# Editing a nanobody against a bacterial dehydratase

A lysine projects from a strand of the target, a putative bacterial pterin-4-alpha-carbinolamine dehydratase, offering a binder both a positive charge and a long hydrocarbon stem. Nearby lie isoleucines on the same strand, a polar loop and a helix bearing leucines. We follow a nanobody (VHH) against this site, one edit at a time. All structures and changes in binding described here come from a computational model, not from observation.

Target sequence: MKRLSERAFEKLNNASKALKNNEVLEYLHQLDNWIIAKEGETSQLHKSYKFKNFIEALEFTNRIGAIAEEYNHHPAILTEWGKVEVRWWTHSVGGLHLNDFIMAEKSDGLLR

Starting nanobody sequence: EVQLVESGGGLVQAGGSLRLSCVASGINISTDQMAWYRQPPGNERDWVATITDQEKKYADSVKGRFTVSRDNAKNTLYLQMNSLEPEDTATYYCWDLKDDIWGQGTLVTVSS

Co-folded model of the target and the binder:
Amino acid sequence: MKRLSERAFEKLNNASKALKNNEVLEYLHQLDNWIIAKEGETSQLHKSYKFKNFIEALEFTNRIGAIAEEYNHHPAILTEWGKVEVRWWTHSVGGLHLNDFIMAEKSDGLLR
Amino acid sequence: EVQLVESGGGLVQAGGSLRLSCVASGINISTDQMAWYRQPPGNERDWVATITDQEKKYADSVKGRFTVSRDNAKNTLYLQMNSLEPEDTATYYCWDLKDDIWGQGTLVTVSS
């Protein structure tokens, strides 16, 4: 399985499907400190980032928003004083797609 | 057959403690991720705690009061619940990411 850094964002269509569980596990191992969380029956990638204050949290939130707009793929973001929680999933497949893992890696890259 | 079986629930007064167990069979619990969720009466299932091979993570509502752990020799996941509050009343479920399976749940009732 190729590294996430080598994979290109995929255009979704009616044939796109959620990843199989073994693929989820292999991609998850390539990410730093992300977990899979259940929201109802939907699996989502989830990570919480810590910051010194609200301004830094809001700045990171806006950077996540910028890449979401660039790739036309949007997460759920919760911004609090000193914390940003980010959740990625692909609504059209009802779960996790390679794109979500790519976006998770890009999210971490915003802090490099 | 793969199963997760929770136990240790019951009635406890506020301020008390309980330890929940989740015994796995048919799988090895040295998976990358396992979690506890809870479903309060009349509400949706909420995330409580996640254990990975690297970290333990907690919902803000239980942080400092609950501890997740596992004993690989006994193939068992634990949730130590201290300083229980009536709002902790729920059916508690364990979840295994690798096989994407849930236990049947164990009821915890915290009386005021």
């Amino acid at each position: 399985m190729k590294r996430l850094s080598e994979r290109a964002f995929e255009k979704l269509n009616n044939a796109s499907k959620a990843l199989k569980n073994n693929e989820v596990l292999e991609y998850l191992h390539q990410l730093d400190n992300w977990i899979i969380a259940k929201e109802g029956e939907t699996s989502q990638l989830h990570k919480s980032y810590k910051f010194k204050n609200f301004i830094e949290a809001l700045e990171f939130t806006n950077r996540i928003g910028a890449i979401a707009e660039e790739y036309n793929h949007h997460p759920a973001i919760l911004t609090e004083w000193g914390k940003v929680e980010v959740r990625w999933w692909t609504h059209s497949v009802g779960g996790l797609h390679l794109n979500d893992f790519i976006m998770a890696e890009k999210s971490d890259g915003l802090l490099r | 057959e793969v199963q997760l079986v929770e136990s240790g629930g019951g009635l406890v007064q506020a301020g008390g403690s309980l330890r929940l167990s989740c015994v796995a069979s048919g799988i090895n619990i040295s998976t990358d991720q396992m979690a506890w969720y809870r479903q309060p009466p009349g509400n949706e299932r909420d995330w409580v705690a996640t254990i990975t091979d690297q970290e333990k993570k907690y919902a803000d509502s239980v942080k400092g009061r609950f501890t997740v752990s596992r004993d690989n020799a006994k193939n068992t996941l634990y949730l130590q619940m201290n300083s229980l509050e009536p709002e902790d009343t729920a059916t508690y479920y364990c979840w295994d990411l690798k096989d994407d399976i849930w236990g049947q749940g164990t009821l915890v009732t915290v009386s005021s």

Residues are numbered sequentially along each chain, without an antibody numbering scheme. Each candidate is compared with the template, meaning the best design so far.

## CDR1 and the target's strand

The first candidate carries Q33->F in CDR1, and predicted binding is much weaker. In the template, Q33 rests against target I35 and I36 and forms a hydrogen bond with the backbone of I36. Phenylalanine is bulkier and cannot make that bond, which may explain the loss, although the candidate has no reliable pose to inspect. Q33 stays.

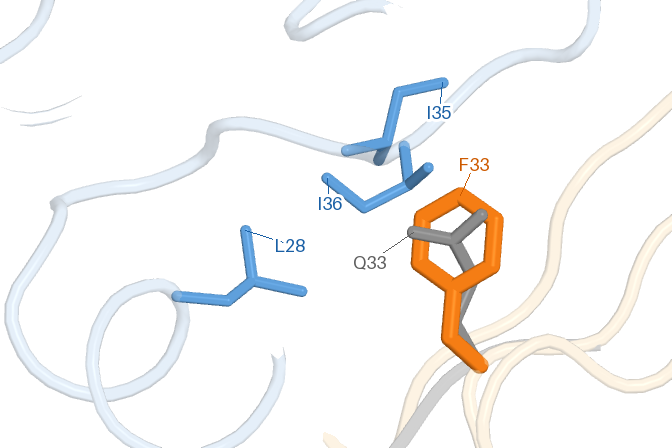
Q33->F is overlaid on the template's pose near target L28, I35 and I36, with the old side chain gray, the new one orange and target residues blue. The close-ups each come from a single predicted structure, whose polar contacts are dashed; the discussion ignores those that don't recur across predictions.

## CDR3 between the helix and the lysine

With L97->N, predicted affinity falls sharply. Binder L97 lies against target L25 and I36, bridging helix and strand, while its backbone hydrogen-bonds to target N21. The candidate cannot be placed with confidence, but a small polar amide is probably a poor substitute on this greasy patch.

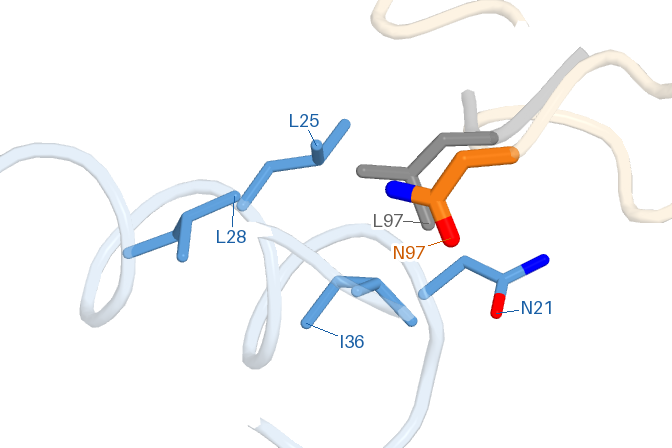
L97->N is shown with target N21, L25, L28 and I36.

The edit D100->G also makes predicted binding far weaker. Binder D100 forms a salt bridge with target K38, the projecting lysine. Glycine removes the charge and may loosen the loop as well; with no dependable pose, these effects cannot be separated.

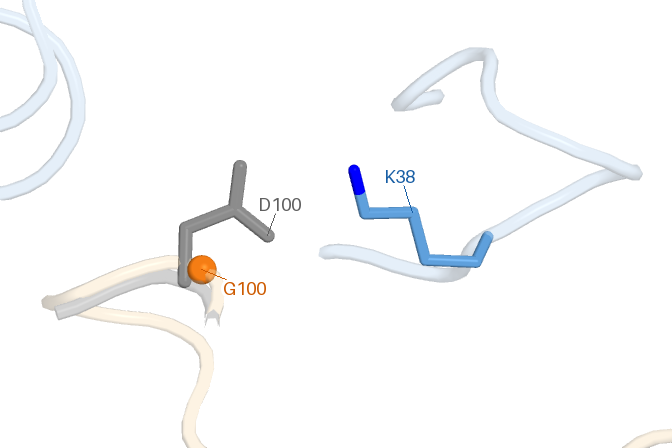
D100->G is laid onto the template's pose beside target K38.

Next door, D99->H gives weaker predicted binding. Binder D99 only grazes target N21, and the candidate's placement is uncertain, so the contacts do not explain the decline. The starting design remains the template.

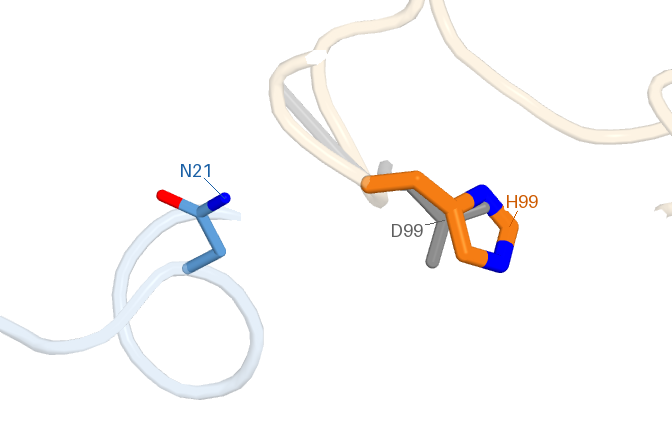
D99->H appears next to target N21.

The next candidate carries L97->F, and predicted affinity rises. Binder F97 keeps the backbone hydrogen bond to target N21 and the packing against L25 and I36, and now also presses on N21 and V24. The broad nonpolar ring seems to cover this patch more fully than leucine does.

Other contacts shift too. For example, binder Q54 meets target H29, and binder E55 gains a hydrogen bond to the backbone of target N33 while nearing the like-charged D32. Binder Y37 stops packing against target K38, and binder E44 and D60 move clear of target E39 and E80, respectively. F97 joins the template.

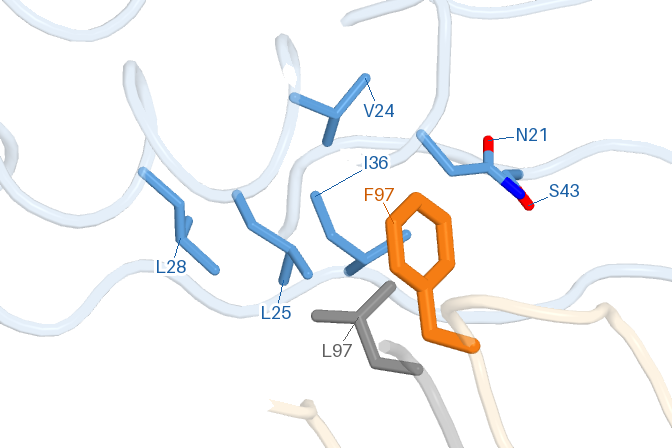
L97->F is shown among target N21, V24, L25, L28, I36 and S43.

## CDR2 facing the helix

With T52->W, predicted binding is stronger. Binder T52 has no lasting contact with the target, whereas W52 reaches L25, L28 and H29 on the target's helix. The large indole probably buries surface that threonine is too short to reach. That apparently outweighs the loss of binder Q54's contact with target H29, and of binder E55's packing on target N33 and its bond to that residue's backbone. W52 is carried forward with F97.

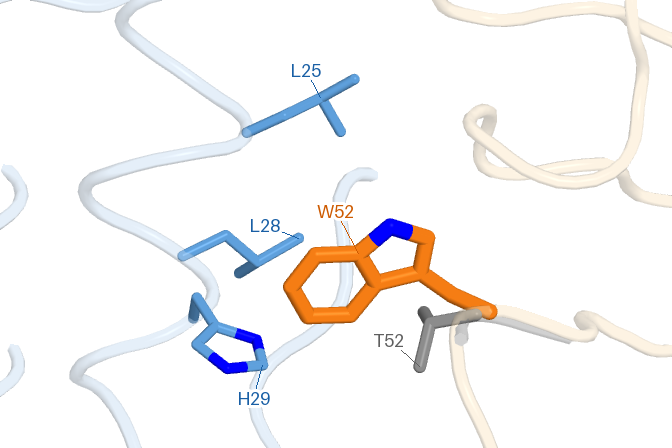
T52->W is shown beside target L25, L28 and H29.

## Nonpolar and charged positions in CDR3

After F97->N, predicted affinity falls steeply. The template's ring contacts target N21, V24, L25 and I36, while the candidate has no trustworthy pose. Asparagine has now fared poorly against both leucine and phenylalanine, suggesting that this position needs nonpolar bulk.

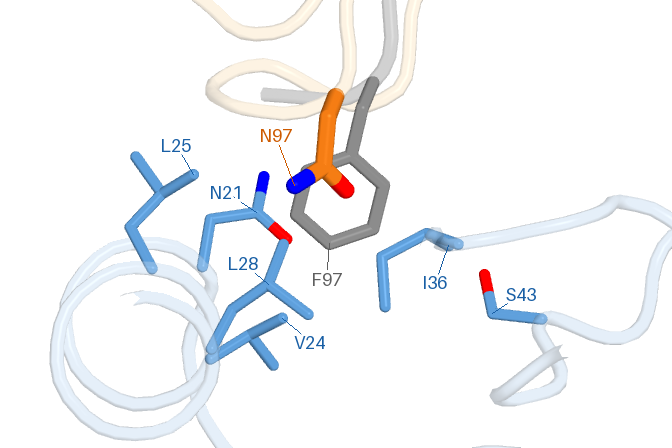
F97->N is drawn with target N21, V24, L25, L28, I36 and S43.

The candidate with D100->N has weaker predicted binding. Binder N100 still reaches target K38, but a hydrogen bond replaces the salt bridge. Because asparagine has nearly the shape of aspartate, this comparison points to the negative charge itself as useful.

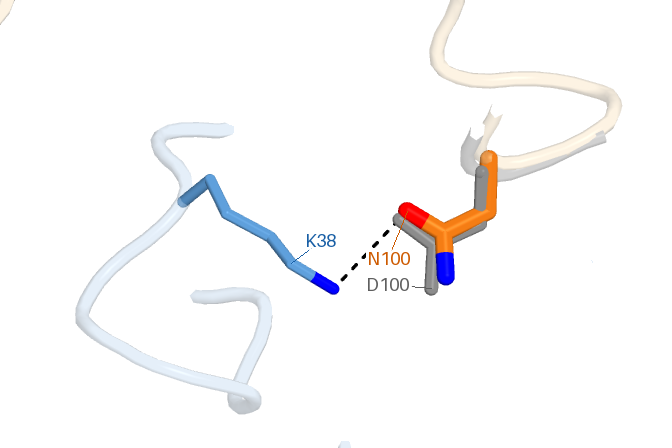
D100->N is shown opposite target K38.

At the same position, D100->Y makes predicted affinity fall a long way. No reliable pose emerges, but tyrosine lacks the charge for target K38 and is probably too long to bond as asparagine does. The template keeps D100.

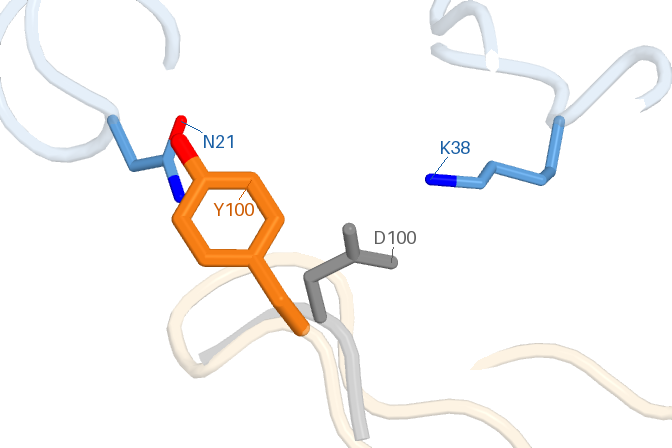
D100->Y is overlaid on the template's pose near target N21 and K38.

D99->S leaves predicted binding essentially unchanged. The glancing contact with target N21 disappears, and serine makes no steady replacement. Charge therefore seems dispensable at binder position 99, and the earlier histidine result may reflect size or loop shape. With nothing gained, D99 stays.

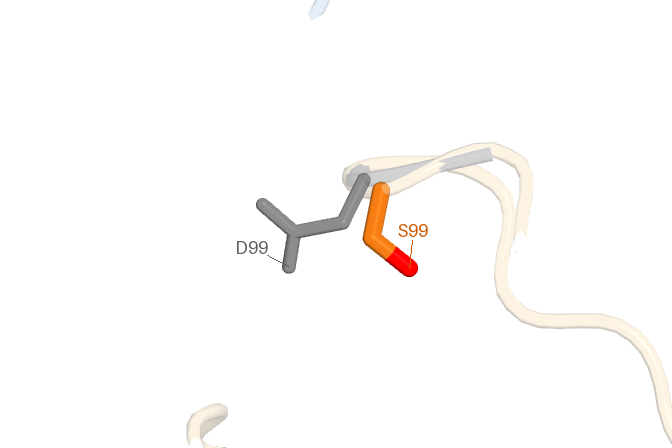
D99->S is shown with no target residue close enough to draw.

## CDR2 and CDR3 along the helix

With D53->T in CDR2, predicted affinity rises. Both side chains only brush target H29. Elsewhere, binder E55 regains its packing against target N33, while binder D60 moves back near the like-charged target E80. These contacts do not clearly account for the gain. T53 enters the template alongside W52 and F97.

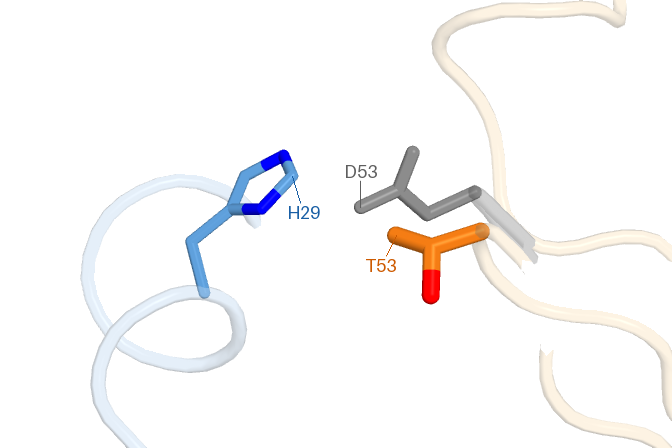
D53->T appears beside target H29.

The edit F97->H yields much weaker predicted binding. Histidine keeps the packing against target N21, V24, L25 and I36, retains the existing hydrogen bond, and even adds one to the backbone of N21. A likely explanation is that burying a polar ring against nonpolar side chains costs more in lost hydration than the new bond repays. An added contact need not mean a better design, and F97 stays.

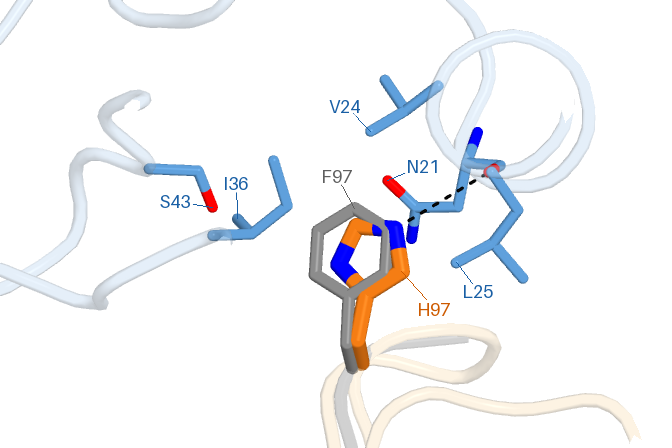
F97->H is shown among target N21, V24, L25, I36 and S43.

For the W52->M candidate, predicted affinity falls markedly. Methionine still touches target L28 and picks up I35, but gives up L25 and H29. Hydrophobic character alone seems insufficient here, since a slender, flexible chain cannot span the helix as the flat indole does. The template retains W52.

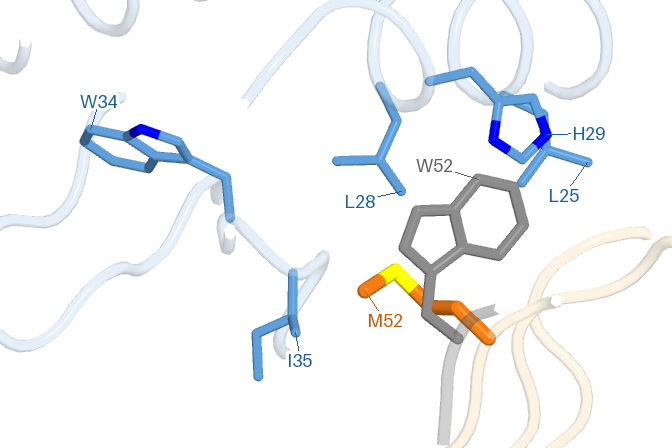
W52->M is drawn with target L25, L28, H29, W34 and I35.

## The target's loop and strand

E55->G makes predicted binding far weaker. Binder E55 sits near target D32, a potential repulsion, but it also leans on target N33; glycine has no stable contact at all. In this candidate, binder W52 leaves target L25, L28 and H29 for N33 and I35, and binder Q54 bonds to the backbone of target L31. Glycine may let CDR2 rearrange, drawing the tryptophan off the helix. E55 is kept.

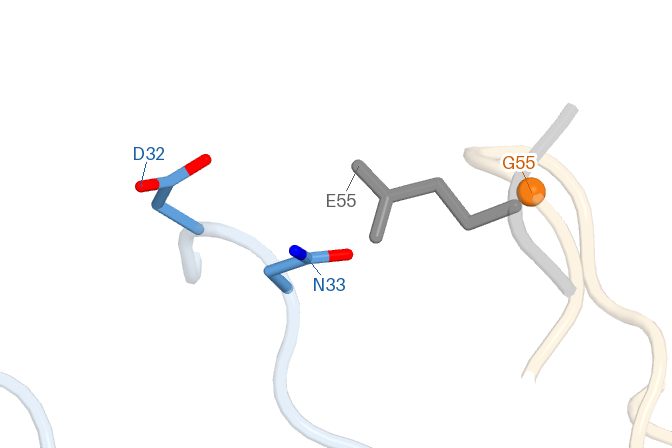
E55->G is shown near target D32 and N33.

With W95->Y in CDR3, predicted affinity falls substantially. Either ring lies against target K38, but the candidate loses the hydrogen bond from the backbone of binder K98 to target N21. The larger tryptophan may support the shape of CDR3 as well as covering the lysine, and it stays in the template.

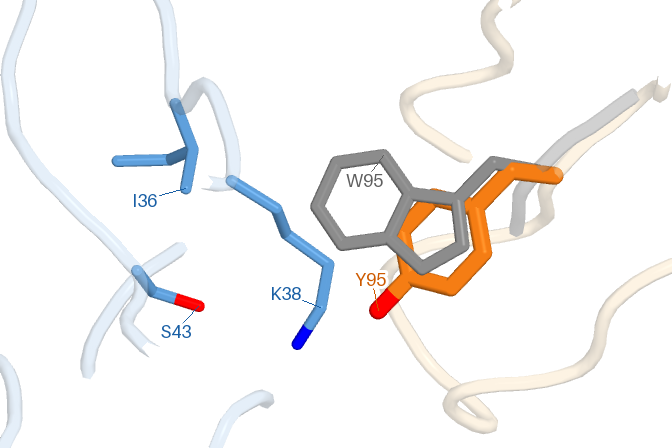
W95->Y appears with target I36, K38 and S43.

The Q33->M candidate shows much weaker predicted binding. Methionine keeps contact with target I36 and reaches L25, but cannot hydrogen-bond to the I36 backbone as glutamine does. Binder T50 also parts from target I35, and binder E55 from target D32 and N33; a new salt bridge between binder D60 and target K50 evidently does not compensate. Together with the phenylalanine result, this suggests that the amide of Q33 helps align the nanobody on the strand.

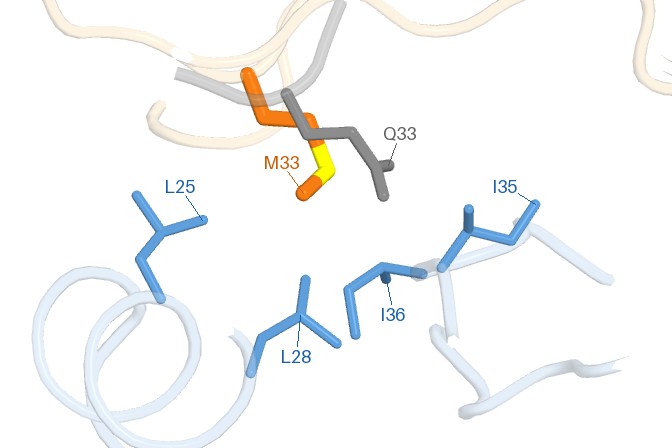
Q33->M is shown beside target L25, L28, I35 and I36.

## CDR3 at the start of the helix

With K98->T, predicted affinity falls. The binder's backbone still hydrogen-bonds to target N21, but packing against target L25 is lost. Lysine's long stem probably supplies a nonpolar contact that the short, branched threonine cannot, so K98 remains.

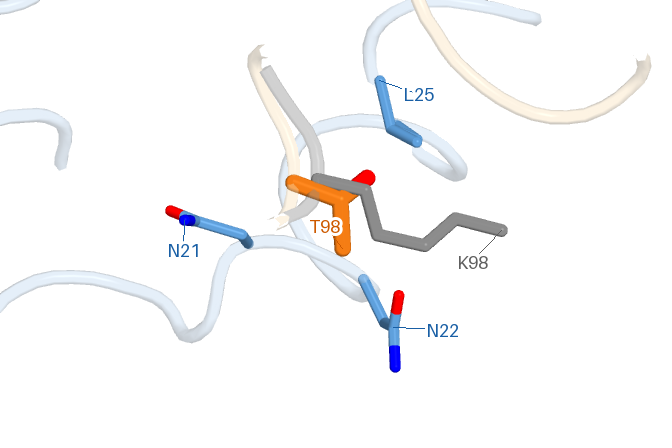
K98->T is drawn with target N21, N22 and L25.

## The whole interface

The best design overall carries T52->W/D53->T/L97->F. Its predicted binding is much stronger than that of the starting nanobody, and its interface is modelled with confidence.

Final nanobody sequence: EVQLVESGGGLVQAGGSLRLSCVASGINISTDQMAWYRQPPGNERDWVATIWTQEKKYADSVKGRFTVSRDNAKNTLYLQMNSLEPEDTATYYCWDFKDDIWGQGTLVTVSS

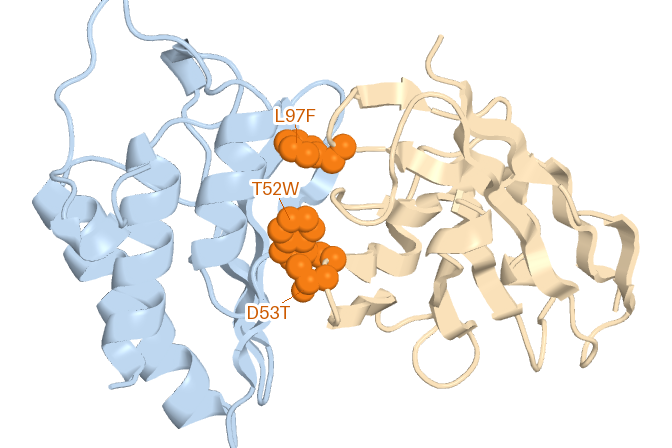
The final complex shows the target in pale blue and the binder in pale orange, with the side chains from T52->W/D53->T/L97->F as orange spheres.

Against the target's helix, the predictions favor broad, largely nonpolar rings: binder F97 over target V24, L25 and neighboring strand residue I36, and binder W52 across target L25, L28 and H29. The backbones of binder F97 and K98 hold target N21, and a long side chain at position 98 adds contact with target L25.

Along the strand, they favor binder Q33 for its hydrogen bond to the backbone of target I36, and the negative charge of binder D100 for target K38. Binder W95 flanks that lysine, as do framework residues Y37 and W102, which no candidate alters. At the binder's margins, threonine is preferred to aspartate at position 53 for unclear reasons, and position 99 accepts aspartate or serine more readily than histidine.

The predictions argue against polar side chains at binder position 97, smaller replacements for the tryptophans at 52 and 95, nonpolar replacements for Q33, and loss of the charge at 100. They also disfavor glycine at 55, even though it removes an apparent charge repulsion.